# Fitting a minibinder to a histidine phosphatase family protein

An arginine sits on one helix of this site, offering both a positive charge and a long aliphatic stem. Around it lie a methionine, several alanines and loops with exposed backbone. The target is a histidine phosphatase family protein from Pseudomonadota, and the binder has 71 residues. All structures and binding outcomes here are computed, not measured.

Target sequence: MAELWFIRHFRTPWNAQGRLQGRRDIALEDPLSPQGMAVLAANRQALAGRDFALVLTSPLERARRTAELHGFAAEPDPDLAEIAFGAWEGRTWAELEAAHPGAWENAPHTLPLGEPFSDFIARITRVRERVLAASGPVLAFGHGAWLGGLQLAVDGGKGMPRQALGNGELVRLDLTAVRQVQEG

Starting binder: MSKKKLKKLLKEQIEFVDYLIKDIKIIIDALKSGKQKHFDPEIALKNIEEELEVIEDYYKLIVETYKEIKK

Folding the sequences together gives this model.
Amino acid sequence: MAELWFIRHFRTPWNAQGRLQGRRDIALEDPLSPQGMAVLAANRQALAGRDFALVLTSPLERARRTAELHGFAAEPDPDLAEIAFGAWEGRTWAELEAAHPGAWENAPHTLPLGEPFSDFIARITRVRERVLAASGPVLAFGHGAWLGGLQLAVDGGKGMPRQALGNGELVRLDLTAVRQVQEG
Amino acid sequence: MSKKKLKKLLKEQIEFVDYLIKDIKIIIDALKSGKQKHFDPEIALKNIEEELEVIEDYYKLIVETYKEIKK
């Protein structure tokens, strides 16, 4: 009932380099690689004949462009923006891990990022509430860490997965199941 | 590059073009159906134009790869 269809933005040069992007507005690889084009076509096939109550996007260019590549006039929602990595933006995941071993996966709230981790989860929760209130399924274009934060908020785990979804990949989430658990 | 590797490359190039042609047909079908409220015809037409440019680029690559095989 409360379905979220989520597409992670296509690959950027910083994805290729293992670099933390956050709020830095790095553009997609242009043109898409053959692999990226294949993912786009598979997504179009999965979306064929579907109508959505809302089609939303992170305001960051890489997400907005991904929505455009899929043919949608998506509505920007600032709460879909990637976690702000702050001073870490442009540095690598390897450097973050070396400086703060295991913190991403076990204690992300301890990381000195560009926003408090609680604020990140709070804005994810607002989008989840928007999906629960929608009159039908919602399609959203967004980011890897954002999706990991949604899973954390839903499942109540320890921390963030390193990588939840491949660039351009589509996942379908039933947010009603979490509502049922909370009610029971 | 060996002729075996060139033939594999050519096959991959052709398969990619076939895949893009099928994808363009999906976009056209979505435009014709009119069922997707948030699917924008102007954006979709631009997507078709962009994919056609990629097909044109791959046609040139296919011709080049074929010539290398013949040589």
């Amino acid at each position: 009932m409360a379905e979220l269809w989520f597409i992670r933005h296509f690959r950027t040069p910083w994805n290729a380099q293992g670099r933390l992007q956050g709020r830095r507005d790095i553009a997609l690889e242009d043109p898409l690689s053959p692999q990226g084009m294949a993912v786009l076509a598979a997504n179009r096939q999965a979306l064929a004949g579907r109508d959505f109550a809302l089609v939303l996007t992170s305001p960051l260019e890489r997400a907005r462009r991904t929505a455009e590549l899929h043919g949608f006039a998506a509505e920007p929602d600032p709460d879909l923006a990637e976690i702000a990595f702050g001073a870490w933006e442009g540095r690598t995941w390897a450097e973050l891990e070396a400086a703060h071993p295991g913190a991403w996966e076990n204690a992300p709230h301890t990381l000195p990022l560009g926003e408090p981790f609680s604020d990140f989860i709070a804005r994810i929760t607002r989008v989840r509430e928007r999906v629960l209130a929608a009159s039908g399924p919602v399609l959203a274009f967004g980011h890897g860490a954002w999706l990991g934060g949604l899973q954390l908020a839903v499942d109540g785990g320890k921390g963030m997965p390193r990588q939840a979804l491949g660039n351009g990949e589509l996942v379908r989430l039933d947010l009603t199941a979490v509502r049922q658990v909370q009610e029971g | 590059m060996s002729k075996k590797k060139l033939k594999k490359l050519l096959k991959e190039q052709i398969e990619f073009v076939d895949y893009l042609i099928k994808d363009i047909k999906i976009i056209i079908d979505a435009l014709k159906s009119g069922k997707q409220k948030h699917f924008d015809p102007e954006i979709a037409l631009k997507n078709i134009e962009e994919e056609l440019e990629v097909i044109e680029d791959y046609y040139k690559l296919i011709v080049e790869t074929y010539k290398e095989i013949k040589k």

Binder helices 1 and 2 flank that arginine, target R44, while their connecting loop runs along the target's backbone. Each mutant is compared with the baseline, the best design so far.

## 1. F39Y

Binder loop residue F39 rests against target G71 and F72. When F39Y is introduced, the predicted complex is about as tight as before. Tyrosine keeps the same contacts, so its hydroxyl seems to add little. The baseline stays.

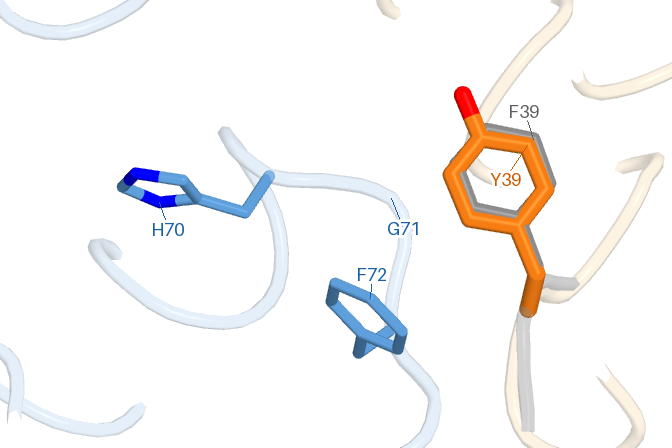
F39Y beside target H70, G71 and F72, with the old side chain gray, the new one orange and target residues blue. Here and below, any dashes link polar atoms that lie close in one sampled model; the description keeps to bonds found in a majority of the models.

## 2. N47H

On binder helix 2, N47 hydrogen-bonds to the backbone of target E68 and L69 and leans on L69. The N47H variant has far lower predicted affinity and cannot be placed reliably. A ring probably cannot reproduce the small amide's geometry.

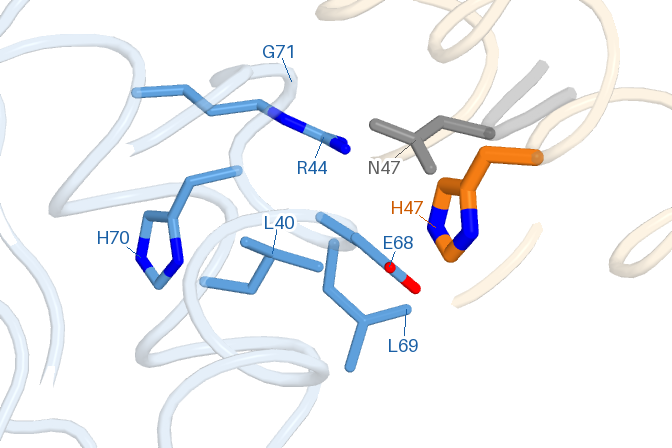
N47H near target R44, E68 and L69.

## 3. F16N, K37L and F39Y

F16, on binder helix 1, covers target P34 and M37. In the loop, K37 grazes target D51, and F39 meets target G71 and F72. Together, these swaps sharply decrease predicted affinity, leaving no dependable pose. F39Y was harmless alone, so suspicion falls on the other two, which cannot be separated.

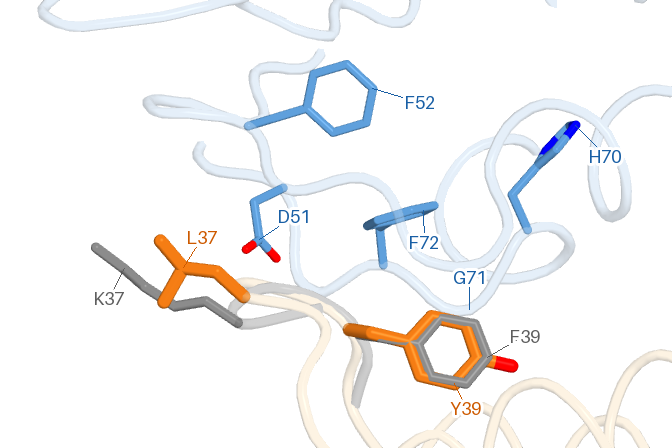
F39Y and K37L near target D51, G71 and F72.

## 4. N47M

Binder N47, hydrogen-bonded to target E68 and L69, becomes methionine. In silico, N47M should lower affinity greatly, and the binder's position becomes uncertain. Methionine offers hydrophobic contact but cannot replace the amide's bonds.

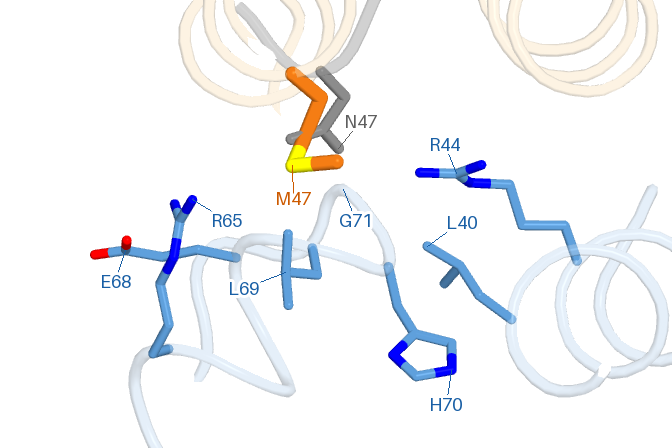
N47M near target R65, E68 and L69.

## 5. N47Q

This swap lengthens the same backbone-binding side chain by one methylene. With N47Q, the modelled complex is far weaker and has no settled arrangement. Since the amide is retained, its exact reach appears to matter.

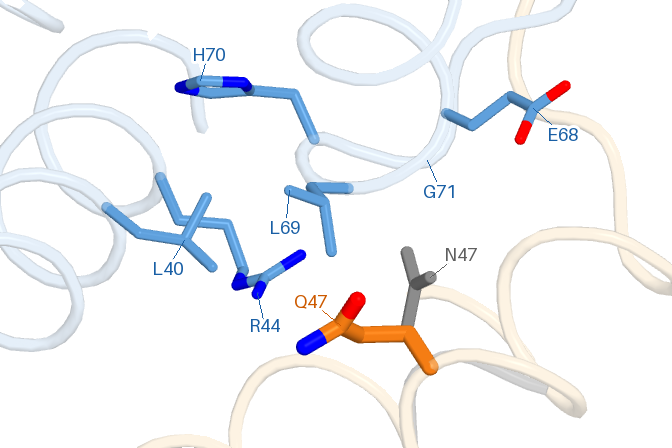
N47Q near target E68, L69 and H70.

## 6. F16M, I43M and E51M

Binder F16 covers target P34 and M37. On helix 2, I43 touches target E68, G71 and A73, while E51 touches target M37 and forms a salt bridge with R44. The triple mutant's predicted affinity is similar, so the baseline stays.

Binder M16 keeps its predecessor's contacts, M43 loses target A73, and M51 only brushes target R44. Binder V54 reaches target M37, while binder Y19 lets go of target A38 and A41. Gains and losses may cancel.

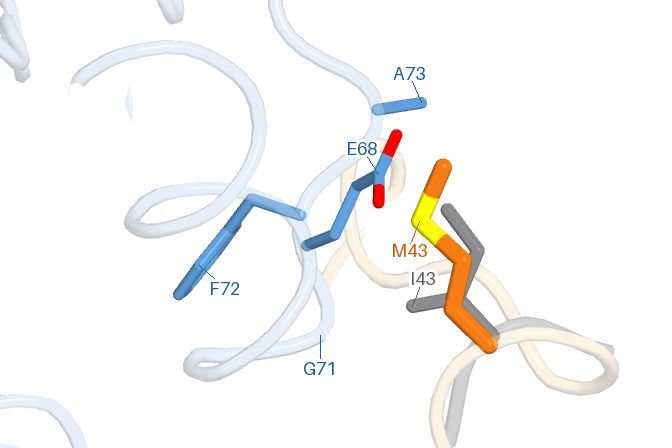
I43M near target E68, G71 and A73.

## 7. I27W

I27, on binder helix 1, lies against target R44. The I27W swap greatly decreases predicted affinity, and no reliable complex emerges. The indole is probably too bulky for this spot.

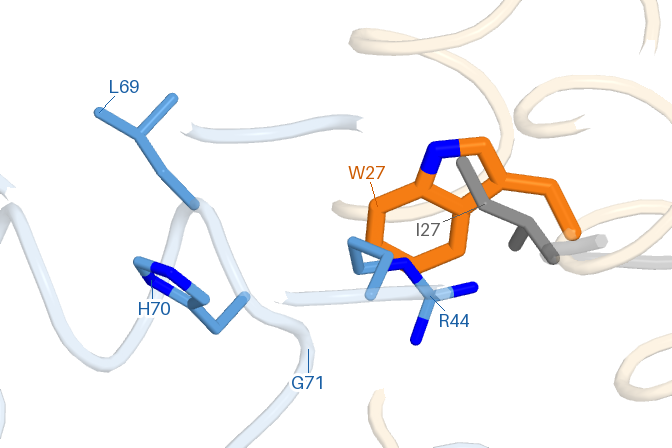
I27W near target R44, L69 and H70.

## 8. N47P

Proline replaces the binder asparagine that bonds to target E68 and L69. In silico, N47P should weaken binding severely, with no convincing pose. Proline cannot donate those hydrogen bonds and may also distort helix 2.

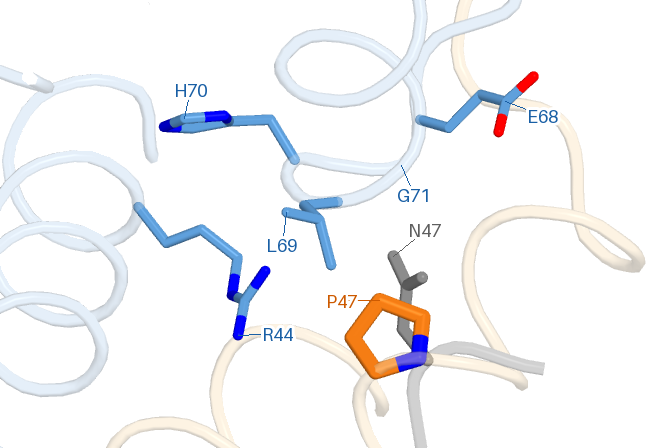
N47P near target E68, L69 and G71.

## 9. I27G

This swap removes the binder side chain resting on target R44. When I27G is introduced, the predicted complex is far weaker and poorly defined. Glycine gives up packing and helix stability. With tryptophan also disfavored, the position seems to need an intermediate size.

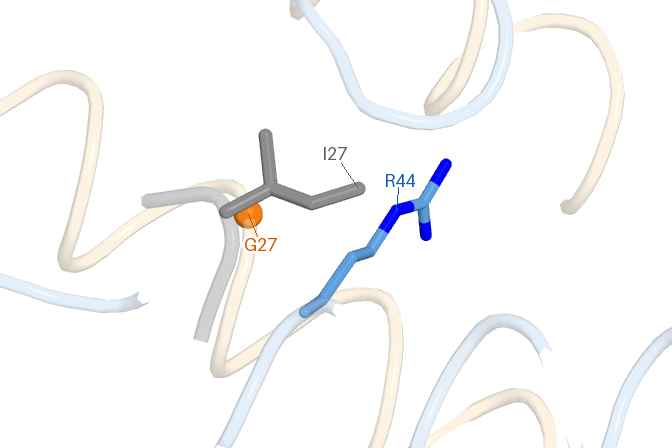
I27G beside target R44.

## 10. A30V, F39Y and I43L

A30, on binder helix 1, has no steady target contact. Binder F39 meets target G71 and F72, and I43 meets target E68, G71 and A73. This variant has higher predicted affinity and becomes the baseline, with all three swaps carried forward.

Binder V30 now reaches target A48, Y39 keeps the ring's contacts, and L43 holds target E68 and G71 but not A73. Binder V54 also gains target M37. Broader hydrophobic contact may explain the improvement, though no single swap can claim it.

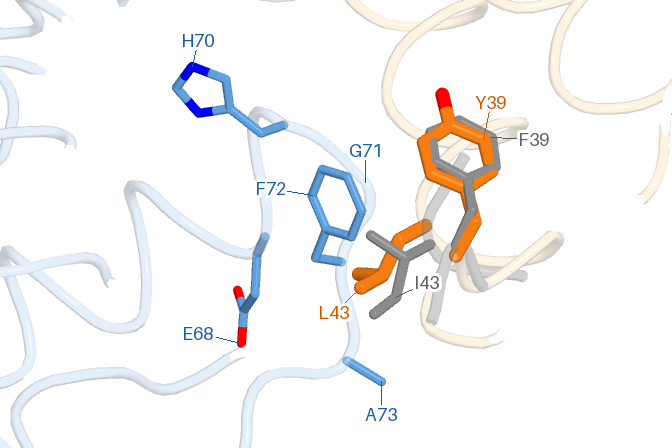
I43L and F39Y near target E68, G71 and F72.

## 11. L43V

Binder L43 sits against target E68 and G71. The L43V swap sharply decreases predicted affinity. Valine keeps both neighbors and binder H38 gains target L54, but binder V30 loses target A48 and V54 loses target M37. The shorter side chain may seat the whole binder differently.

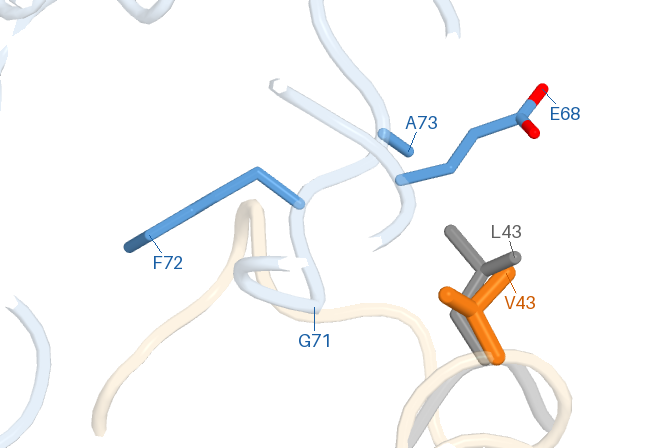
L43V near target E68 and G71.

## 12. Y19L

In this baseline, Y19 on binder helix 1 touches target A38 and A41 and hydrogen-bonds to the backbone of A38 and A42. In silico, Y19L should raise affinity, and it joins the baseline. Leucine keeps the contacts with A38 and A41, though the hydrogen bonds go and binder V54 leaves target M37. A compact aliphatic group may suit this alanine-rich surface better.

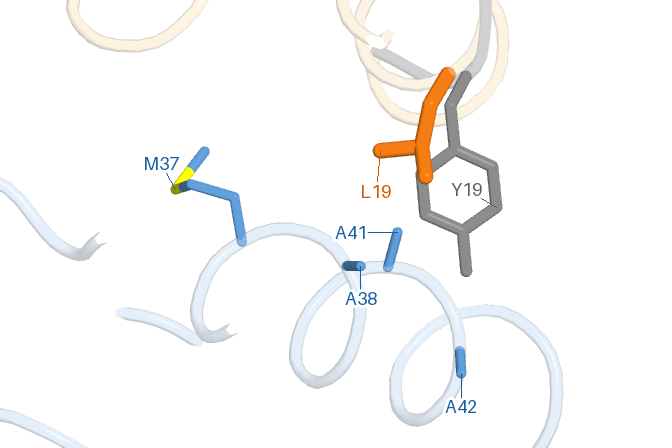
Y19L near target A38, A41 and A42.

## 13. F16K, N47L and E51F

Binder F16 covers target P34 and M37, N47 bonds to the backbone of target E68 and L69, and E51 contacts target M37 and R44. With all three swapped, the predicted complex is far weaker and has no trustworthy pose. Given the earlier results, losing N47 could suffice, so little can be said about the other two.

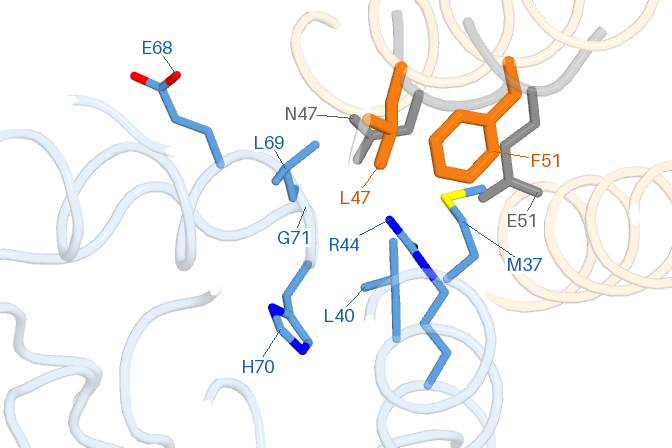
N47L and E51F near target M37, R44, E68 and L69.

## 14. L43E

An acid replaces the binder leucine beside target E68 and G71. The L43E variant has lower predicted affinity. Glutamate forms a salt bridge with target R65, but sits close to the like-charged E68 and loses G71. Among other shifts, binder V54 gains target M37 as E51 loses it. Repulsion and poorer packing probably outweigh the new bridge.

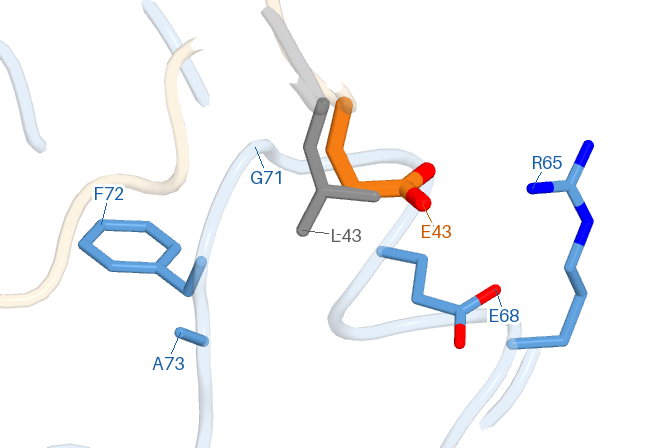
L43E near target R65, E68 and G71.

## 15. I27L

Binder I27, against target R44, becomes its isomer. This swap decreases predicted affinity. Leucine still touches R44, and binder H38 and V54 gain contacts. However, binder V30 loses target A48, and binder Q36 loses target F72 and its hydrogen bond to target L47. Shape seems to matter here as well as size.

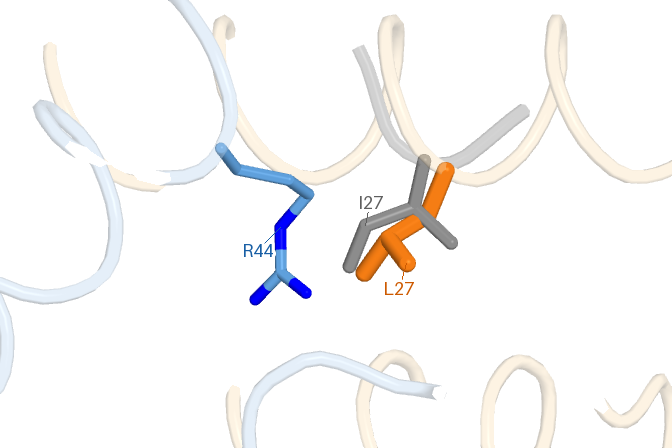
I27L beside target R44.

## 16. L20E

L20, on binder helix 1, lies against target M37. In silico, L20E should lower affinity greatly. Glutamate makes only glancing contact with the methionine, and placing a charge beside this hydrophobic patch is probably costly.

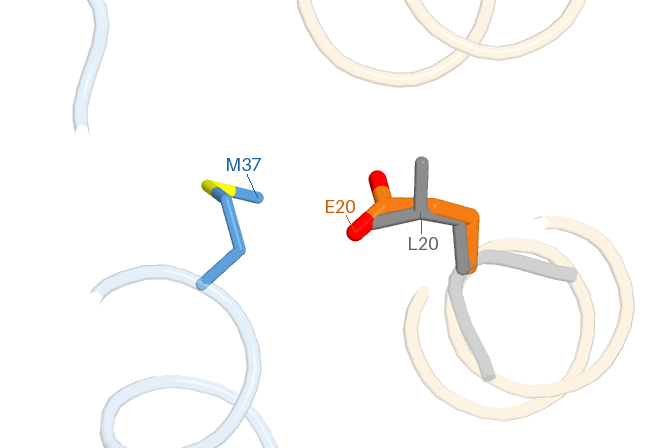
L20E beside target M37.

## 17. E51L

Binder E51 touches target M37 and pairs with target R44. When E51L is introduced, the predicted complex is tighter, and the swap joins the baseline. Leucine only skims both residues, while binder V54 takes over from L20 against M37.

The contacts do not readily explain the gain. Perhaps the salt bridge never repaid the cost of desolvating the glutamate, with binder D23 already paired to target R44.

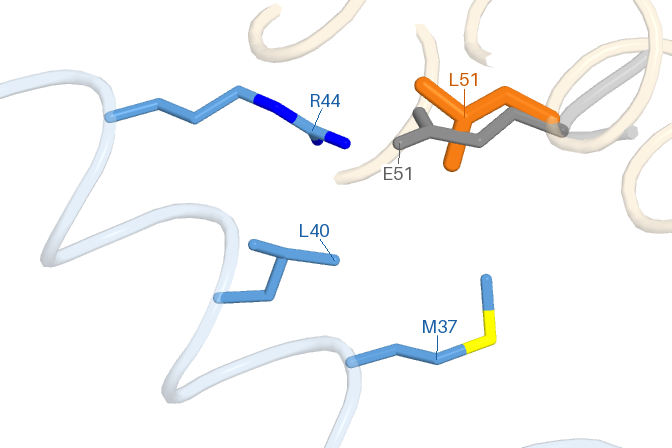
E51L near target M37, L40 and R44.

## 18. Y39R

Binder Y39 rests against target G71 and F72. The Y39R variant has similar predicted affinity, so tyrosine stays. Arginine keeps target F72 and hydrogen-bonds to the backbone of target L47 and R50, while binder K35 gains target G49 and a salt bridge with D51. Binder Q36 and K37 lose their bonds to target R50 and D51, suggesting an even exchange.

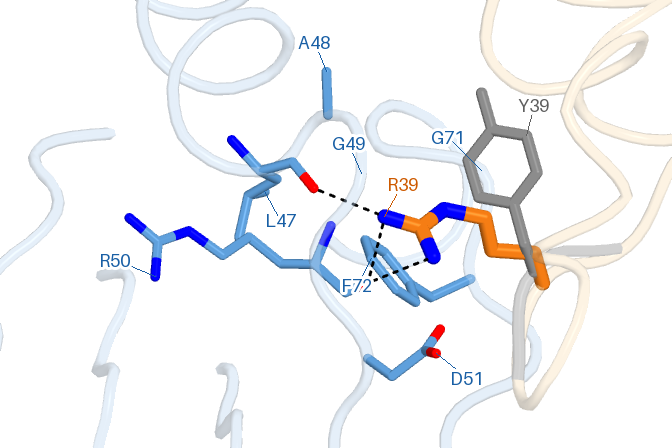
Y39R near target L47, R50, D51 and F72.

## What this target wants

The best design carries Y19L, A30V, F39Y, I43L and E51L. It is predicted to bind far better than the start, with a confidently modelled interface.

Final binder: MSKKKLKKLLKEQIEFVDLLIKDIKIIIDVLKSGKQKHYDPELALKNIEELLEVIEDYYKLIVETYKEIKK

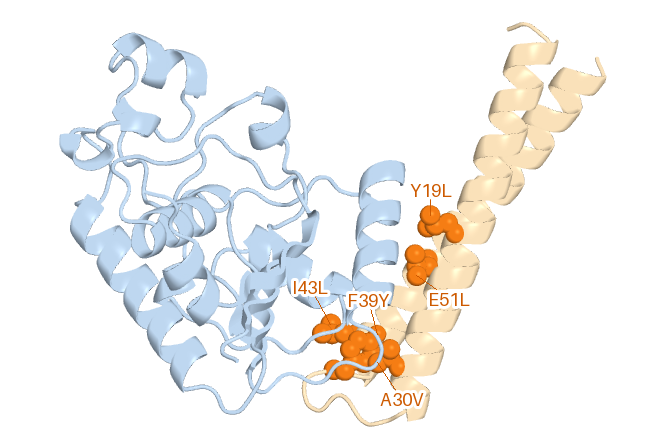
The final complex, with the target pale blue, the binder pale orange and side chains that differ from the start as orange spheres.

The predictions favor asparagine at binder position 47, bonded to the backbone of target E68 and L69, and isoleucine at 27, against target R44. Every replacement tried at either position lowers predicted affinity.

They also favor hydrophobic side chains along the target helix: binder F16 and V54 at target M37, L19 over target A38 and A41, and V30 at target A48, although only L19 among these was tested alone. Leucine is preferred to glutamate at binder positions 20 and 51, and to both valine and glutamate at 43.

Binder position 39 is permissive, accepting phenylalanine, tyrosine or arginine. The loop's backbone bonds through binder H38 and D40 persist, as do salt bridges from binder D23 to target R44 and E50 to target R65, but none of these residues was swapped.

The predictions argue against disturbing binder 27 or 47, shortening 43, or putting acids beside target M37 and E68, even when they bring a salt bridge.